# Designing a minibinder against a DUF4237 domain-containing protein

The target is a DUF4237 domain-containing protein from Clostridium sartagoforme.

Target sequence: MLKPGSKIDRYGGNNGTFFAEEGITIPQRAMAADSDFSTYNIYEIKREIPMRQEEIAPWFDEVGGGIQYQINPEFVKIIRSKLMPGESLIDGLIRLGYLKRL

Starting binder: SFQAIPDIAIALNKAPDDGVNEQLLHMYKSFQKIFAGLSDEAKAKLKKIYEEGKKALKKVKGDAKMQKTVLRQFIKHLEDLYDAAVKAAKAAAQ

In silico complex, binder last:
């Protein structure tokens, strides 16, 4: 569970379930060098979200070592059942008061 | 055919679990539905994720906790590619 006030970030669109510790480097995220980094957002936790936290393993010849968070898949199912038609997962989390996009 | 992820199906049979297996199967089936419509670039990215995942798994052979971590990152990379592919298909249809 991440506490209210915590900051997390993400490279990627609004339907992803993975986030990282705010501000870590691209190599620490173990992302491919040819990834699309144009979509980047920082979020603040407003209500506790059940998440798995783990240290990022090496991938793509990048070192990893940053912290990633994954929204608990059962919680994702609950949120998806509450989405408006066409609403993305992250936009739903914002509307339901779990996240604030900074 | 959806040959880019045959070893993902093999990895599922080894079952590190904590929900990883269900998520991998979900991503496999999701890509199966759209594979024929993927661009050559998207197919190449999918293949690269698969090859890099095999490399990452070899480095953690015998470590069940780290295998789960690597496979969750595999799920992440697949989610991001899937979302990008769906958005690209929508944009092309507009």
């Amino acid at each position: 569970m991440l506490k209210p006030g915590s900051k997390i970030d993400r490279y990627g669109g609004n339907n992803g379930t993975f986030f990282a510790e705010e501000g870590i480097t691209i190599p620490q995220r173990a992302m491919a060098a040819d990834s699309d980094f144009s979509t980047y957002n920082i979020y603040e936790i407003k209500r506790e979200i059940p998440m798995r936290q783990e240290e990022i393993a090496p991938w793509f010849d990048e070192v990893g070592g940053g912290i990633q968070y994954q929204i608990n898949p059962e919680f994702v199912k609950i949120i998806r059942s509450k989405l408006m038609p066409g609403e993305s997962l992250i936009d739903g989390l914002i509307r339901l008061g779990y996240l604030k996009r900074l | 055919s959806f040959q880019a992820i045959p070893d993902i199906a093999i990895a599922l049979n080894k079952a590190p679990d904590d929900g990883v297996n269900e998520q991998l199967l979900h991503m496999y089936k999701s890509f199966q539905k759209i594979f024929a419509g993927l661009s050559d670039e998207a197919k190449a990215k999918l293949k690269k994720i698969y090859e890099e995942g095999k490399k990452a798994l070899k480095k953690v052979k015998g470590d069940a906790k780290m295998q789960k971590t690597v496979l969750r990152q595999f799920i992440k990379h697949l989610e991001d590619l899937y979302d990008a592919a769906v958005k690209a298909a929508k944009a092309a249809a507009q």

All structures and outcomes here are computational predictions about the binding interface, not measurements.

## E79R

What happens when the binder's Glu79 becomes arginine?

Result: Predicted affinity falls sharply, and the starting design stays the reference. Glu79, in helix 4, hydrogen-bonds to the backbone and side chain of target Thr17 and rests against Phe18. Arginine is poorly suited to accepting hydrogen bonds, a plausible cause, but the variant cannot be placed reliably enough to tell.

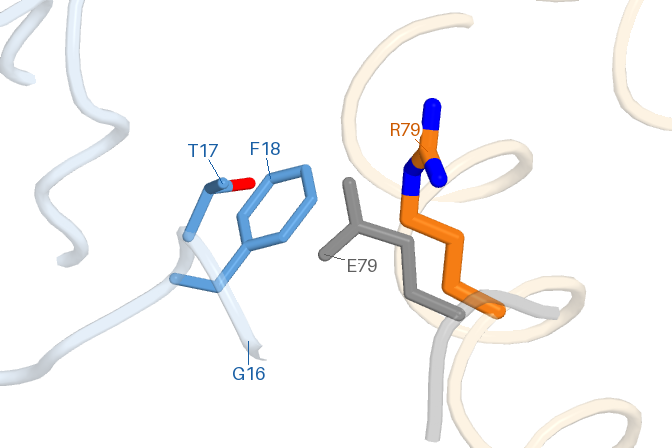
E79R near target Gly16, Thr17 and Phe18, with the old side chain gray, the new one orange and target residues blue. Dashes in these pictures mark polar contacts in a single prediction; the description keeps to bonds found in a majority of the models.

## I75L

How does leucine compare with the binder's Ile75 in helix 4?

Result: The variant is a much poorer predicted binder. Both side chains touch target Phe18, but binder Ile49 and Val70 lose contacts with target Trp59, and binder Arg72 leaves Phe18. The different branching may shift the helix, though the local contacts do not explain so large an effect.

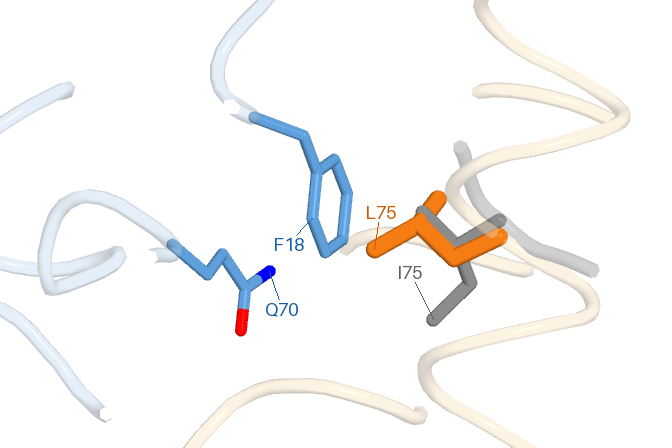
I75L with target Phe18 and Gln70.

## K76M/E79K

What follows from methionine at binder position 76 and lysine at 79?

Result: The modelled interaction gets weaker. Met76 keeps the contact that Lys76 made with target Phe18. Lys79 trades the hydrogen bonds to target Thr17 for one to the Asn15 backbone, and brings its positive charge near target Arg80. Together with E79R, this suggests that position 79 dislikes a positive charge, although Met76 may contribute.

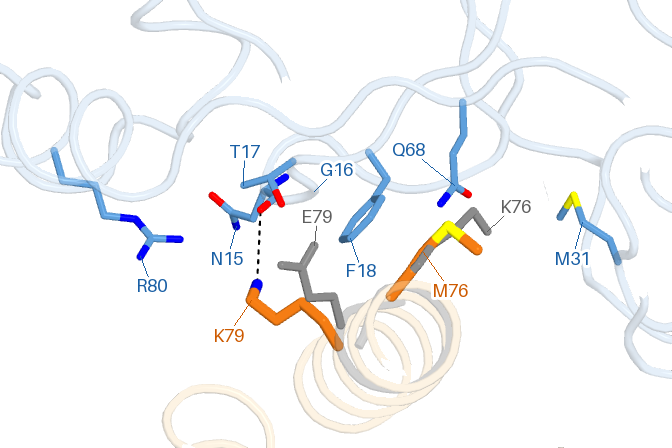
K76M/E79K with target residues including Asn15, Thr17, Phe18 and Arg80.

## I49L

What does leucine do in place of Ile49, in the binder's helix 3?

Result: The mutation is predicted to be tolerated, without gain, so the reference stands. Leucine lies against target Trp59 as isoleucine did, and a similarly sized hydrophobic group seems to serve equally well.

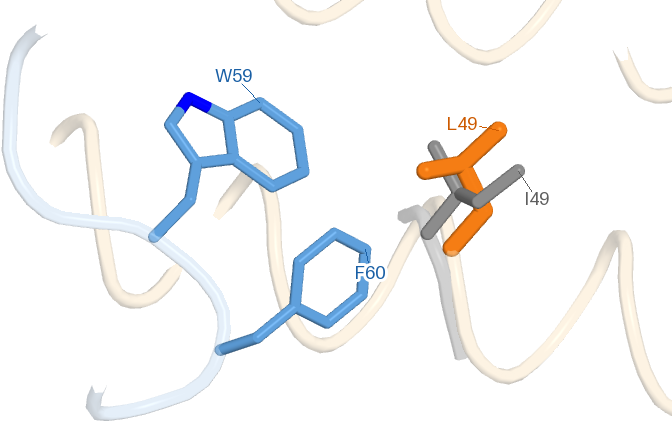
I49L beside target Trp59 and Phe60.

## E52D/M66Q

How does the binder fare with aspartate at 52 and glutamine at 66?

Result: Predicted affinity drops steeply. Glu52, in helix 3, lies across target Trp59 and Phe60, despite the like charge of nearby Asp61. The shorter Asp52 still touches Trp59 but exchanges the Phe60 packing for a hydrogen bond to its backbone. In helix 4, Gln66 loses methionine's faint contact with target Ala57. Reduced nonpolar contact is a possible cause, and either mutation could be responsible.

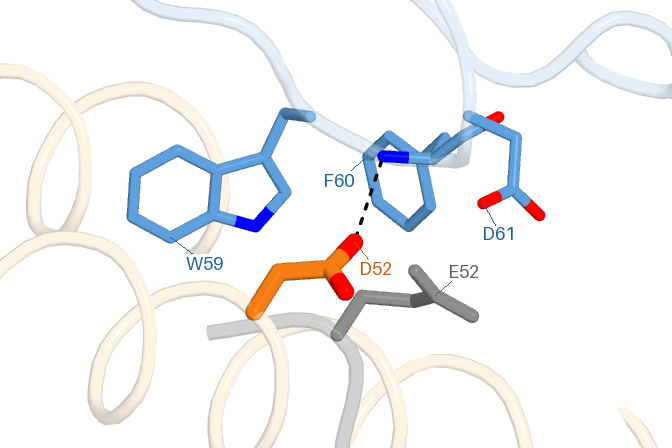
E52D with target Trp59, Phe60 and Asp61.

## K55R

What is the effect of exchanging the binder's Lys55 for arginine?

Result: The exchange is predicted to be highly damaging. Lys55, in helix 3, forms a salt bridge with target Asp61, whereas Arg55 finds no lasting partner. Binder Val70 also loses its backbone hydrogen bond to target Trp59. Positive charge alone is apparently not enough here.

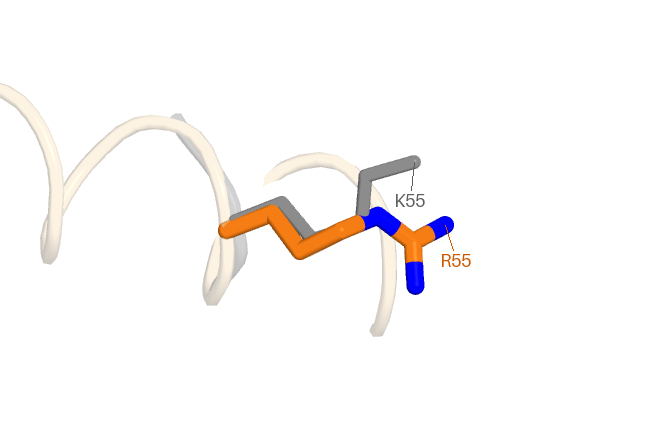
K55R, with the old binder laid onto the new pose and no target residue close enough to be drawn.

## E52T/D83A

What comes of threonine at binder position 52 and alanine at 83?

Result: The modelled interaction gets far weaker, and the binder's placement becomes uncertain. Threonine has less reach than Glu52, which spanned target Trp59 and Phe60. Alanine cannot make the side-chain hydrogen bond that Asp83, in helix 4, offered target Asn15. Either loss might matter.

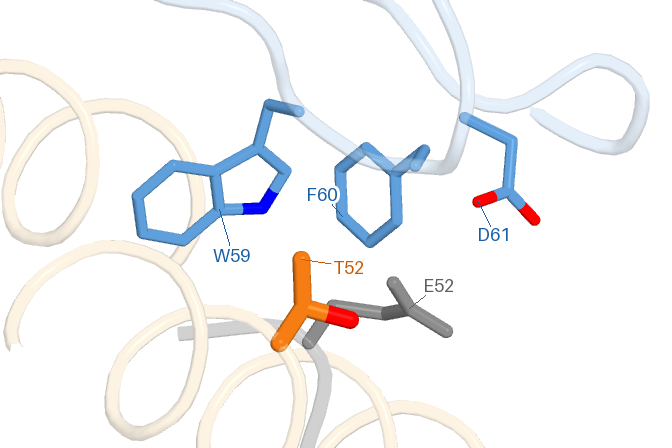
E52T with target Trp59, Phe60 and Asp61.

## D80S

How does serine perform in place of Asp80, in the binder's helix 4?

Result: Predicted affinity is essentially unchanged, and the mutation is not kept. The salt bridge to target Arg10 disappears, while binder Lys76 gains a hydrogen bond to target Gln68 and binder Met66 settles against target Ala57. The bridge may be worth little, or these gains may offset it.

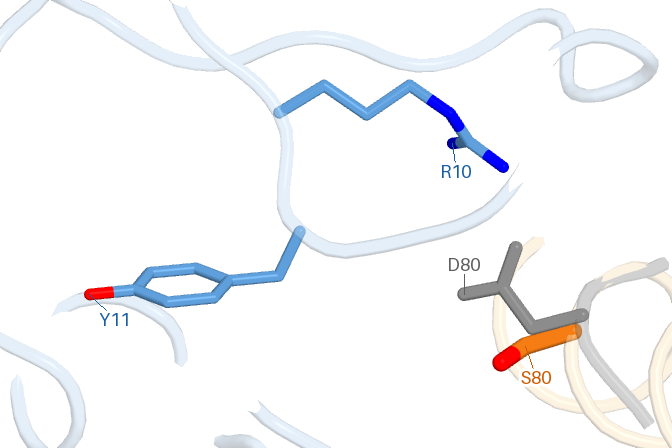
D80S near target Arg10 and Tyr11.

## I49L/R72K

What happens when the binder carries both Leu49 and Lys72?

Result: This is a poorer predicted binder. Leu49 touches target Trp59 and Phe60. Lys72, in helix 4, keeps arginine's salt bridge to target Glu54 but loses its packing against Phe18 and Arg52, while staying near the latter's positive charge. Binder Thr69 also loses its hydrogen bond to Glu54. Since I49L alone is neutral, R72K is the likelier cause, perhaps because lysine lacks arginine's broad, flat end.

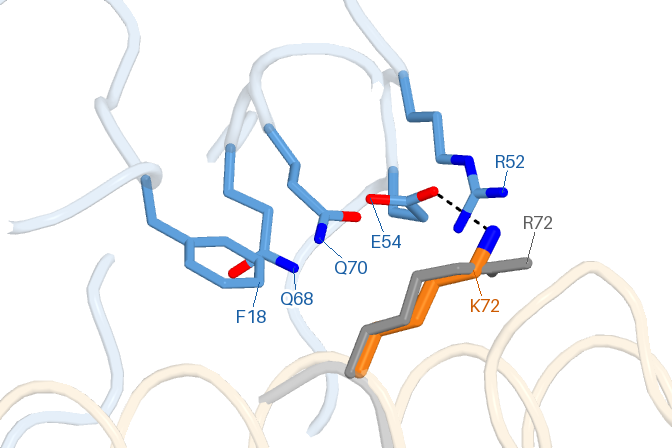
R72K with target residues including Phe18, Arg52 and Glu54.

## D18E/K55E

What do glutamates at binder positions 18 and 55 do?

Result: Predicted affinity falls a long way. Asp18, in a loop, only grazes target Arg52, and Glu18 makes no persistent contact. Glu55 cannot form the salt bridge to target Asp61, and binder Ile49 and Ala56 come away from target Trp59. The lost bridge echoes K55R, but this variant cannot separate the two mutations.

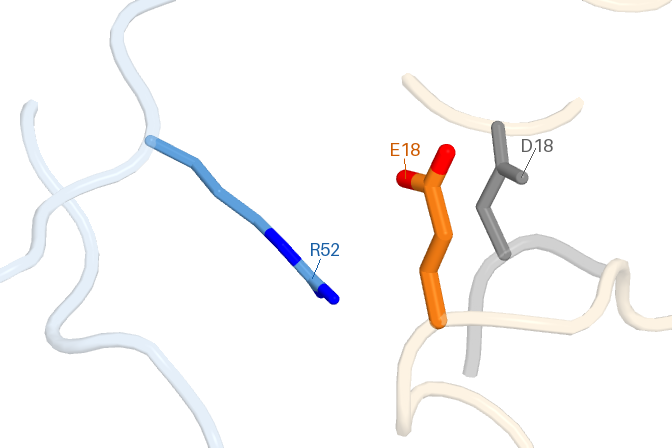
D18E near target Arg52.

## K55Q

How does neutral glutamine compare with the binder's Lys55?

Result: The modelled interaction again gets much weaker. Gln55 does not engage target Asp61, and binder Ile49 and Val70 lose contacts with target Trp59. Every replacement at 55 loses both the salt bridge and some contact with Trp59, so lysine may help seat this part of the binder.

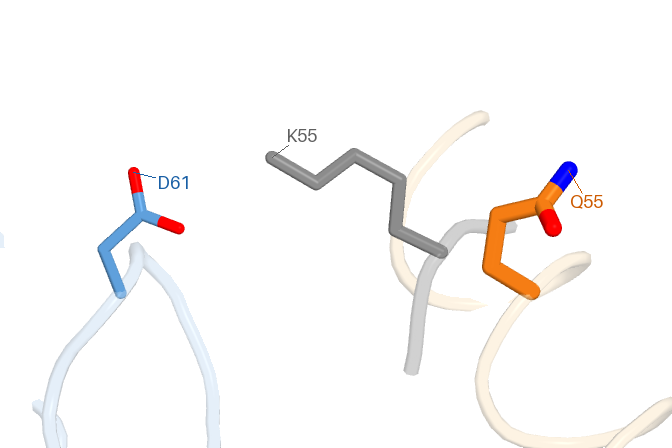
K55Q near target Asp61.

## F74L

What changes when Phe74, in the binder's helix 4, becomes leucine?

Result: The variant is about as good a predicted binder as the reference and does not replace it. Leucine preserves the contact with target Trp59, suggesting that hydrophobic bulk suffices here without an aromatic ring.

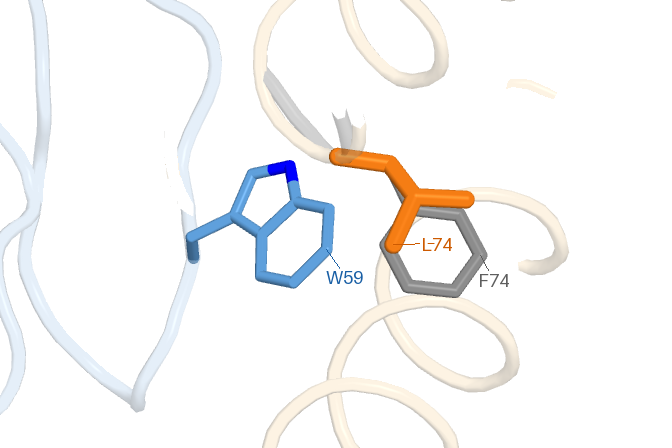
F74L beside target Trp59.

## I49T

What is the effect of threonine at binder position 49?

Result: The mutation is predicted to be severely damaging. Where isoleucine sat against target Trp59, threonine only brushes Trp59 and Phe60, and binder Val70 loses its backbone hydrogen bond to Trp59. Threonine is probably too small and polar for this aromatic patch.

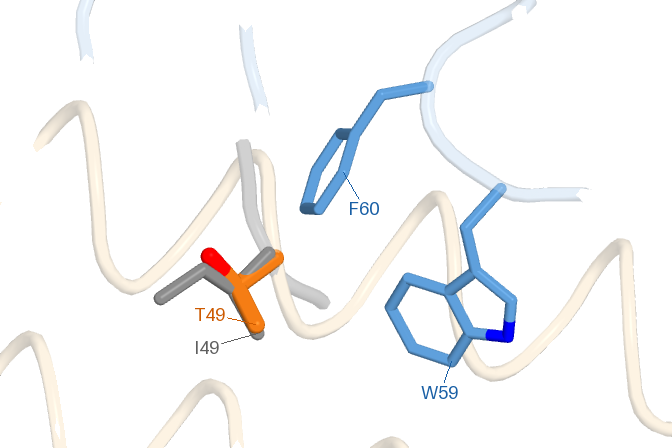
I49T beside target Trp59 and Phe60.

## I49Y

And what about tyrosine at the same position?

Result: Predicted affinity holds level, so Ile49 stays. Tyr49 gives up target Trp59 but contacts Ala32 and Phe60 and hydrogen-bonds to Asp34. Taken with leucine and threonine, this suggests that position 49 needs a substantial nonpolar surface, with some freedom in shape.

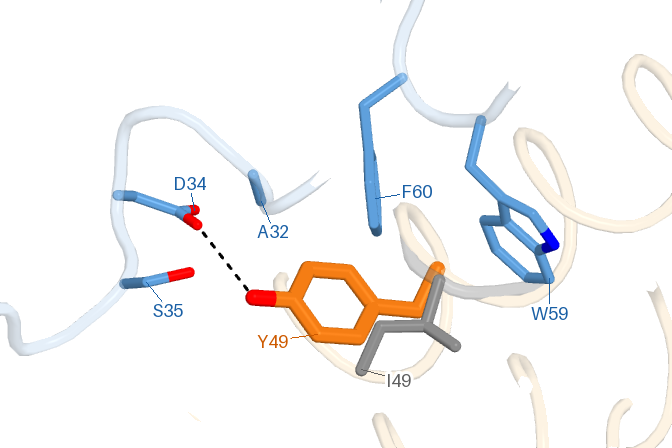
I49Y with target residues including Ala32, Asp34, Trp59 and Phe60.

## V70A

How does the binder respond when Val70, in helix 4, becomes alanine?

Result: The change is predicted to be tolerated but brings no advantage and is not kept. Ala70 loses the side-chain contact with target Trp59 while retaining the backbone hydrogen bond to it. The valine side chain therefore seems dispensable.

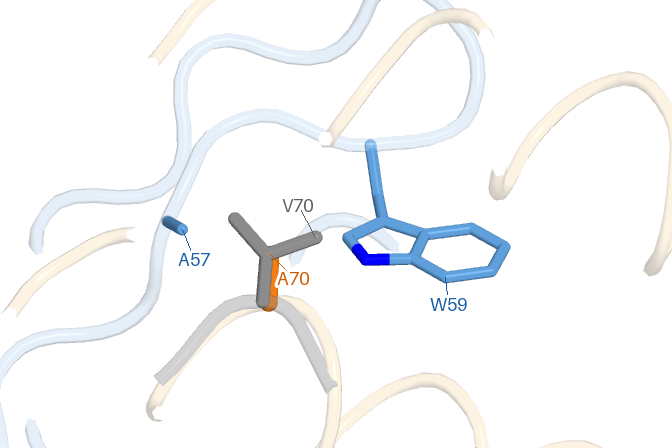
V70A with target Ala57 and Trp59.

## H77F

What does phenylalanine do in place of His77, in the binder's helix 4?

Result: The modelled interaction gets stronger, and this variant becomes the reference. Both rings contact target Trp59 and Phe60, but phenylalanine is less polar and probably a better match for these aromatic neighbours. Elsewhere, binder Met66 gains contact with target Ala57, binder Lys76 hydrogen-bonds to target Gln68, and binder Asp83 fits more closely against target Asn15.

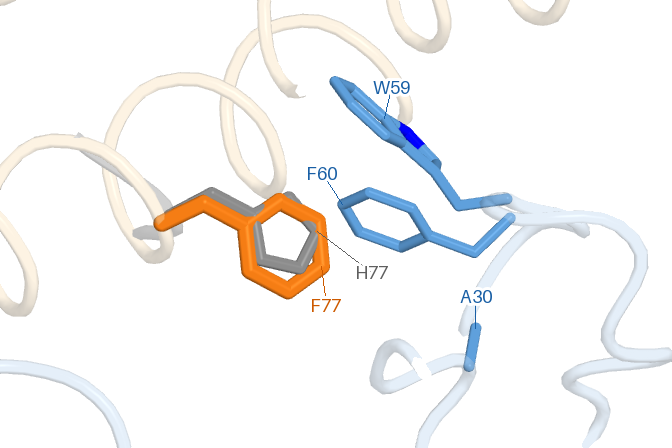
H77F with target Ala30, Trp59 and Phe60.

## Q73Y/D83Q

With Phe77 in place, what follows from tyrosine at binder position 73 and glutamine at 83?

Result: The variant is a far poorer predicted binder, with no trustworthy placement on the target. In the reference, Gln73 of helix 4 nestles against target Ile56, Ala57 and Trp59 and hydrogen-bonds to the Ala57 backbone, while Asp83 bonds to target Asn15. Tyrosine may be too bulky for that niche, but the change at 83 could also be to blame.

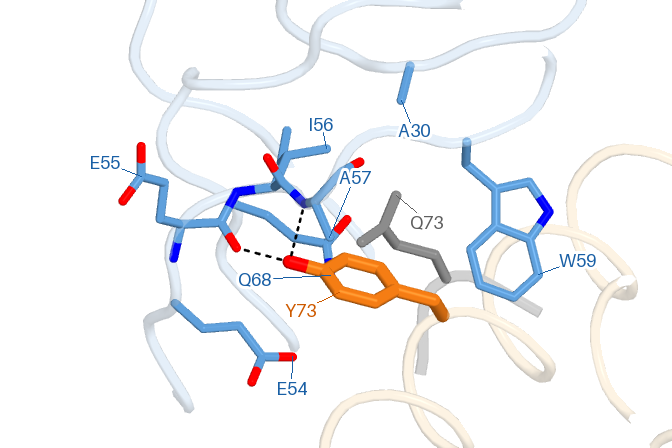
Q73Y with target residues including Ile56, Ala57 and Trp59.

## N13D/K76N

What happens with aspartate at binder position 13 and asparagine at 76?

Result: The pair is predicted to be advantageous and joins H77F in the new reference. Asn13, in helix 1, had no stable partner, whereas Asp13 forms a salt bridge with target Arg52. Asn76 stays against target Phe18 but drops lysine's hydrogen bond to Gln68.

Helix 1 also engages through Phe2, which meets target Asn15 and Arg80, and Pro6, which meets target Val76. Meanwhile, binder Asp18, Glu22 and Gln23 lose polar links to target Arg52, Lys77 and Gln70, respectively. The new bridge may draw helix 1 in, but neither mutation is tested alone.

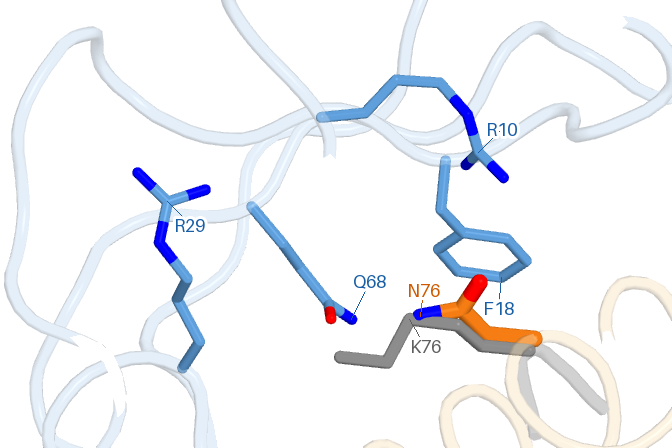
K76N with target Arg10, Phe18, Arg29 and Gln68.

## N76Q

How does glutamine compare with the binder's new Asn76?

Result: Predicted affinity stays about the same, and Asn76 is retained. Both amides touch target Phe18, so the extra methylene appears to matter little.

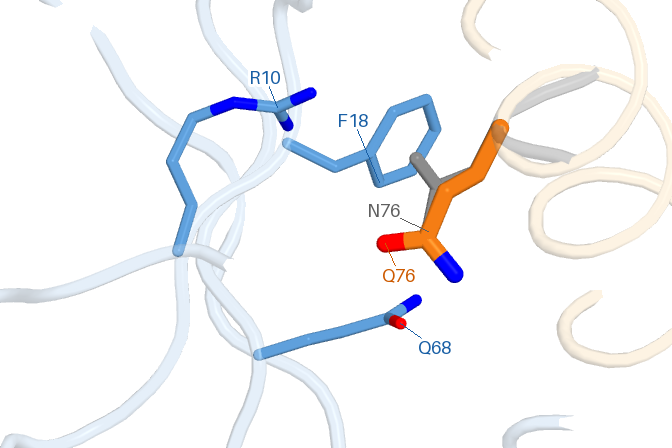
N76Q with target Arg10, Phe18 and Gln68.

## The final design

The best design carries N13D/K76N/H77F. It is a far better predicted binder than the starting design, and its interface is modelled with confidence.

Final binder: SFQAIPDIAIALDKAPDDGVNEQLLHMYKSFQKIFAGLSDEAKAKLKKIYEEGKKALKKVKGDAKMQKTVLRQFINFLEDLYDAAVKAAKAAAQ

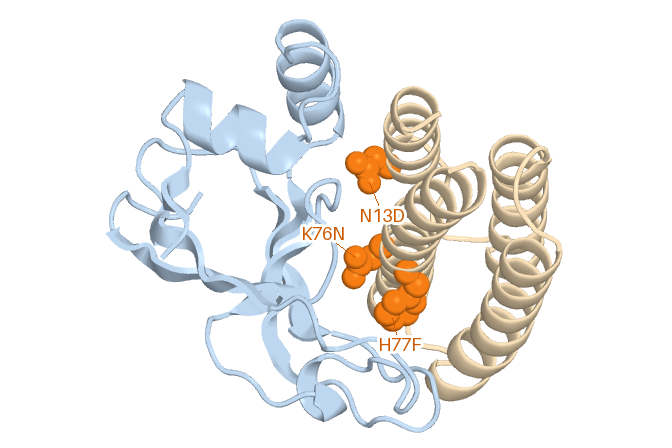
The final complex, with the target pale blue, the binder pale orange and side chains that differ from the start shown as orange spheres.

## What this target wants from a binder

The predictions favor nonpolar cover for the target's Trp59 and Phe60 loop. On the binder, that means phenylalanine over histidine at 77, a sizeable residue at 49 (isoleucine, leucine or tyrosine, but not threonine), and phenylalanine or leucine at 74. Glu52 and Gln73 also line this loop and appear worth keeping, although they were changed only alongside other mutations.

Around that patch, the predictions favor specific polar partners from the binder: Arg72 for target Glu54 and Phe18, Glu79 for target Thr17, and, with less certainty, Asp83 for target Asn15. Binder Asp13, facing target Arg52, is favored in combination with asparagine or glutamine at 76. In that setting, binder Pro6, Ala9 and Ile10 lie against the target helix around Pro73. The binder's Val70 and Asp80 side chains are more forgiving.

The predictions argue against a positive charge at binder position 79, leucine at 75, and replacing Lys55, although its salt bridge is not among the final design's contacts. Even conservative substitutions need checking against this target.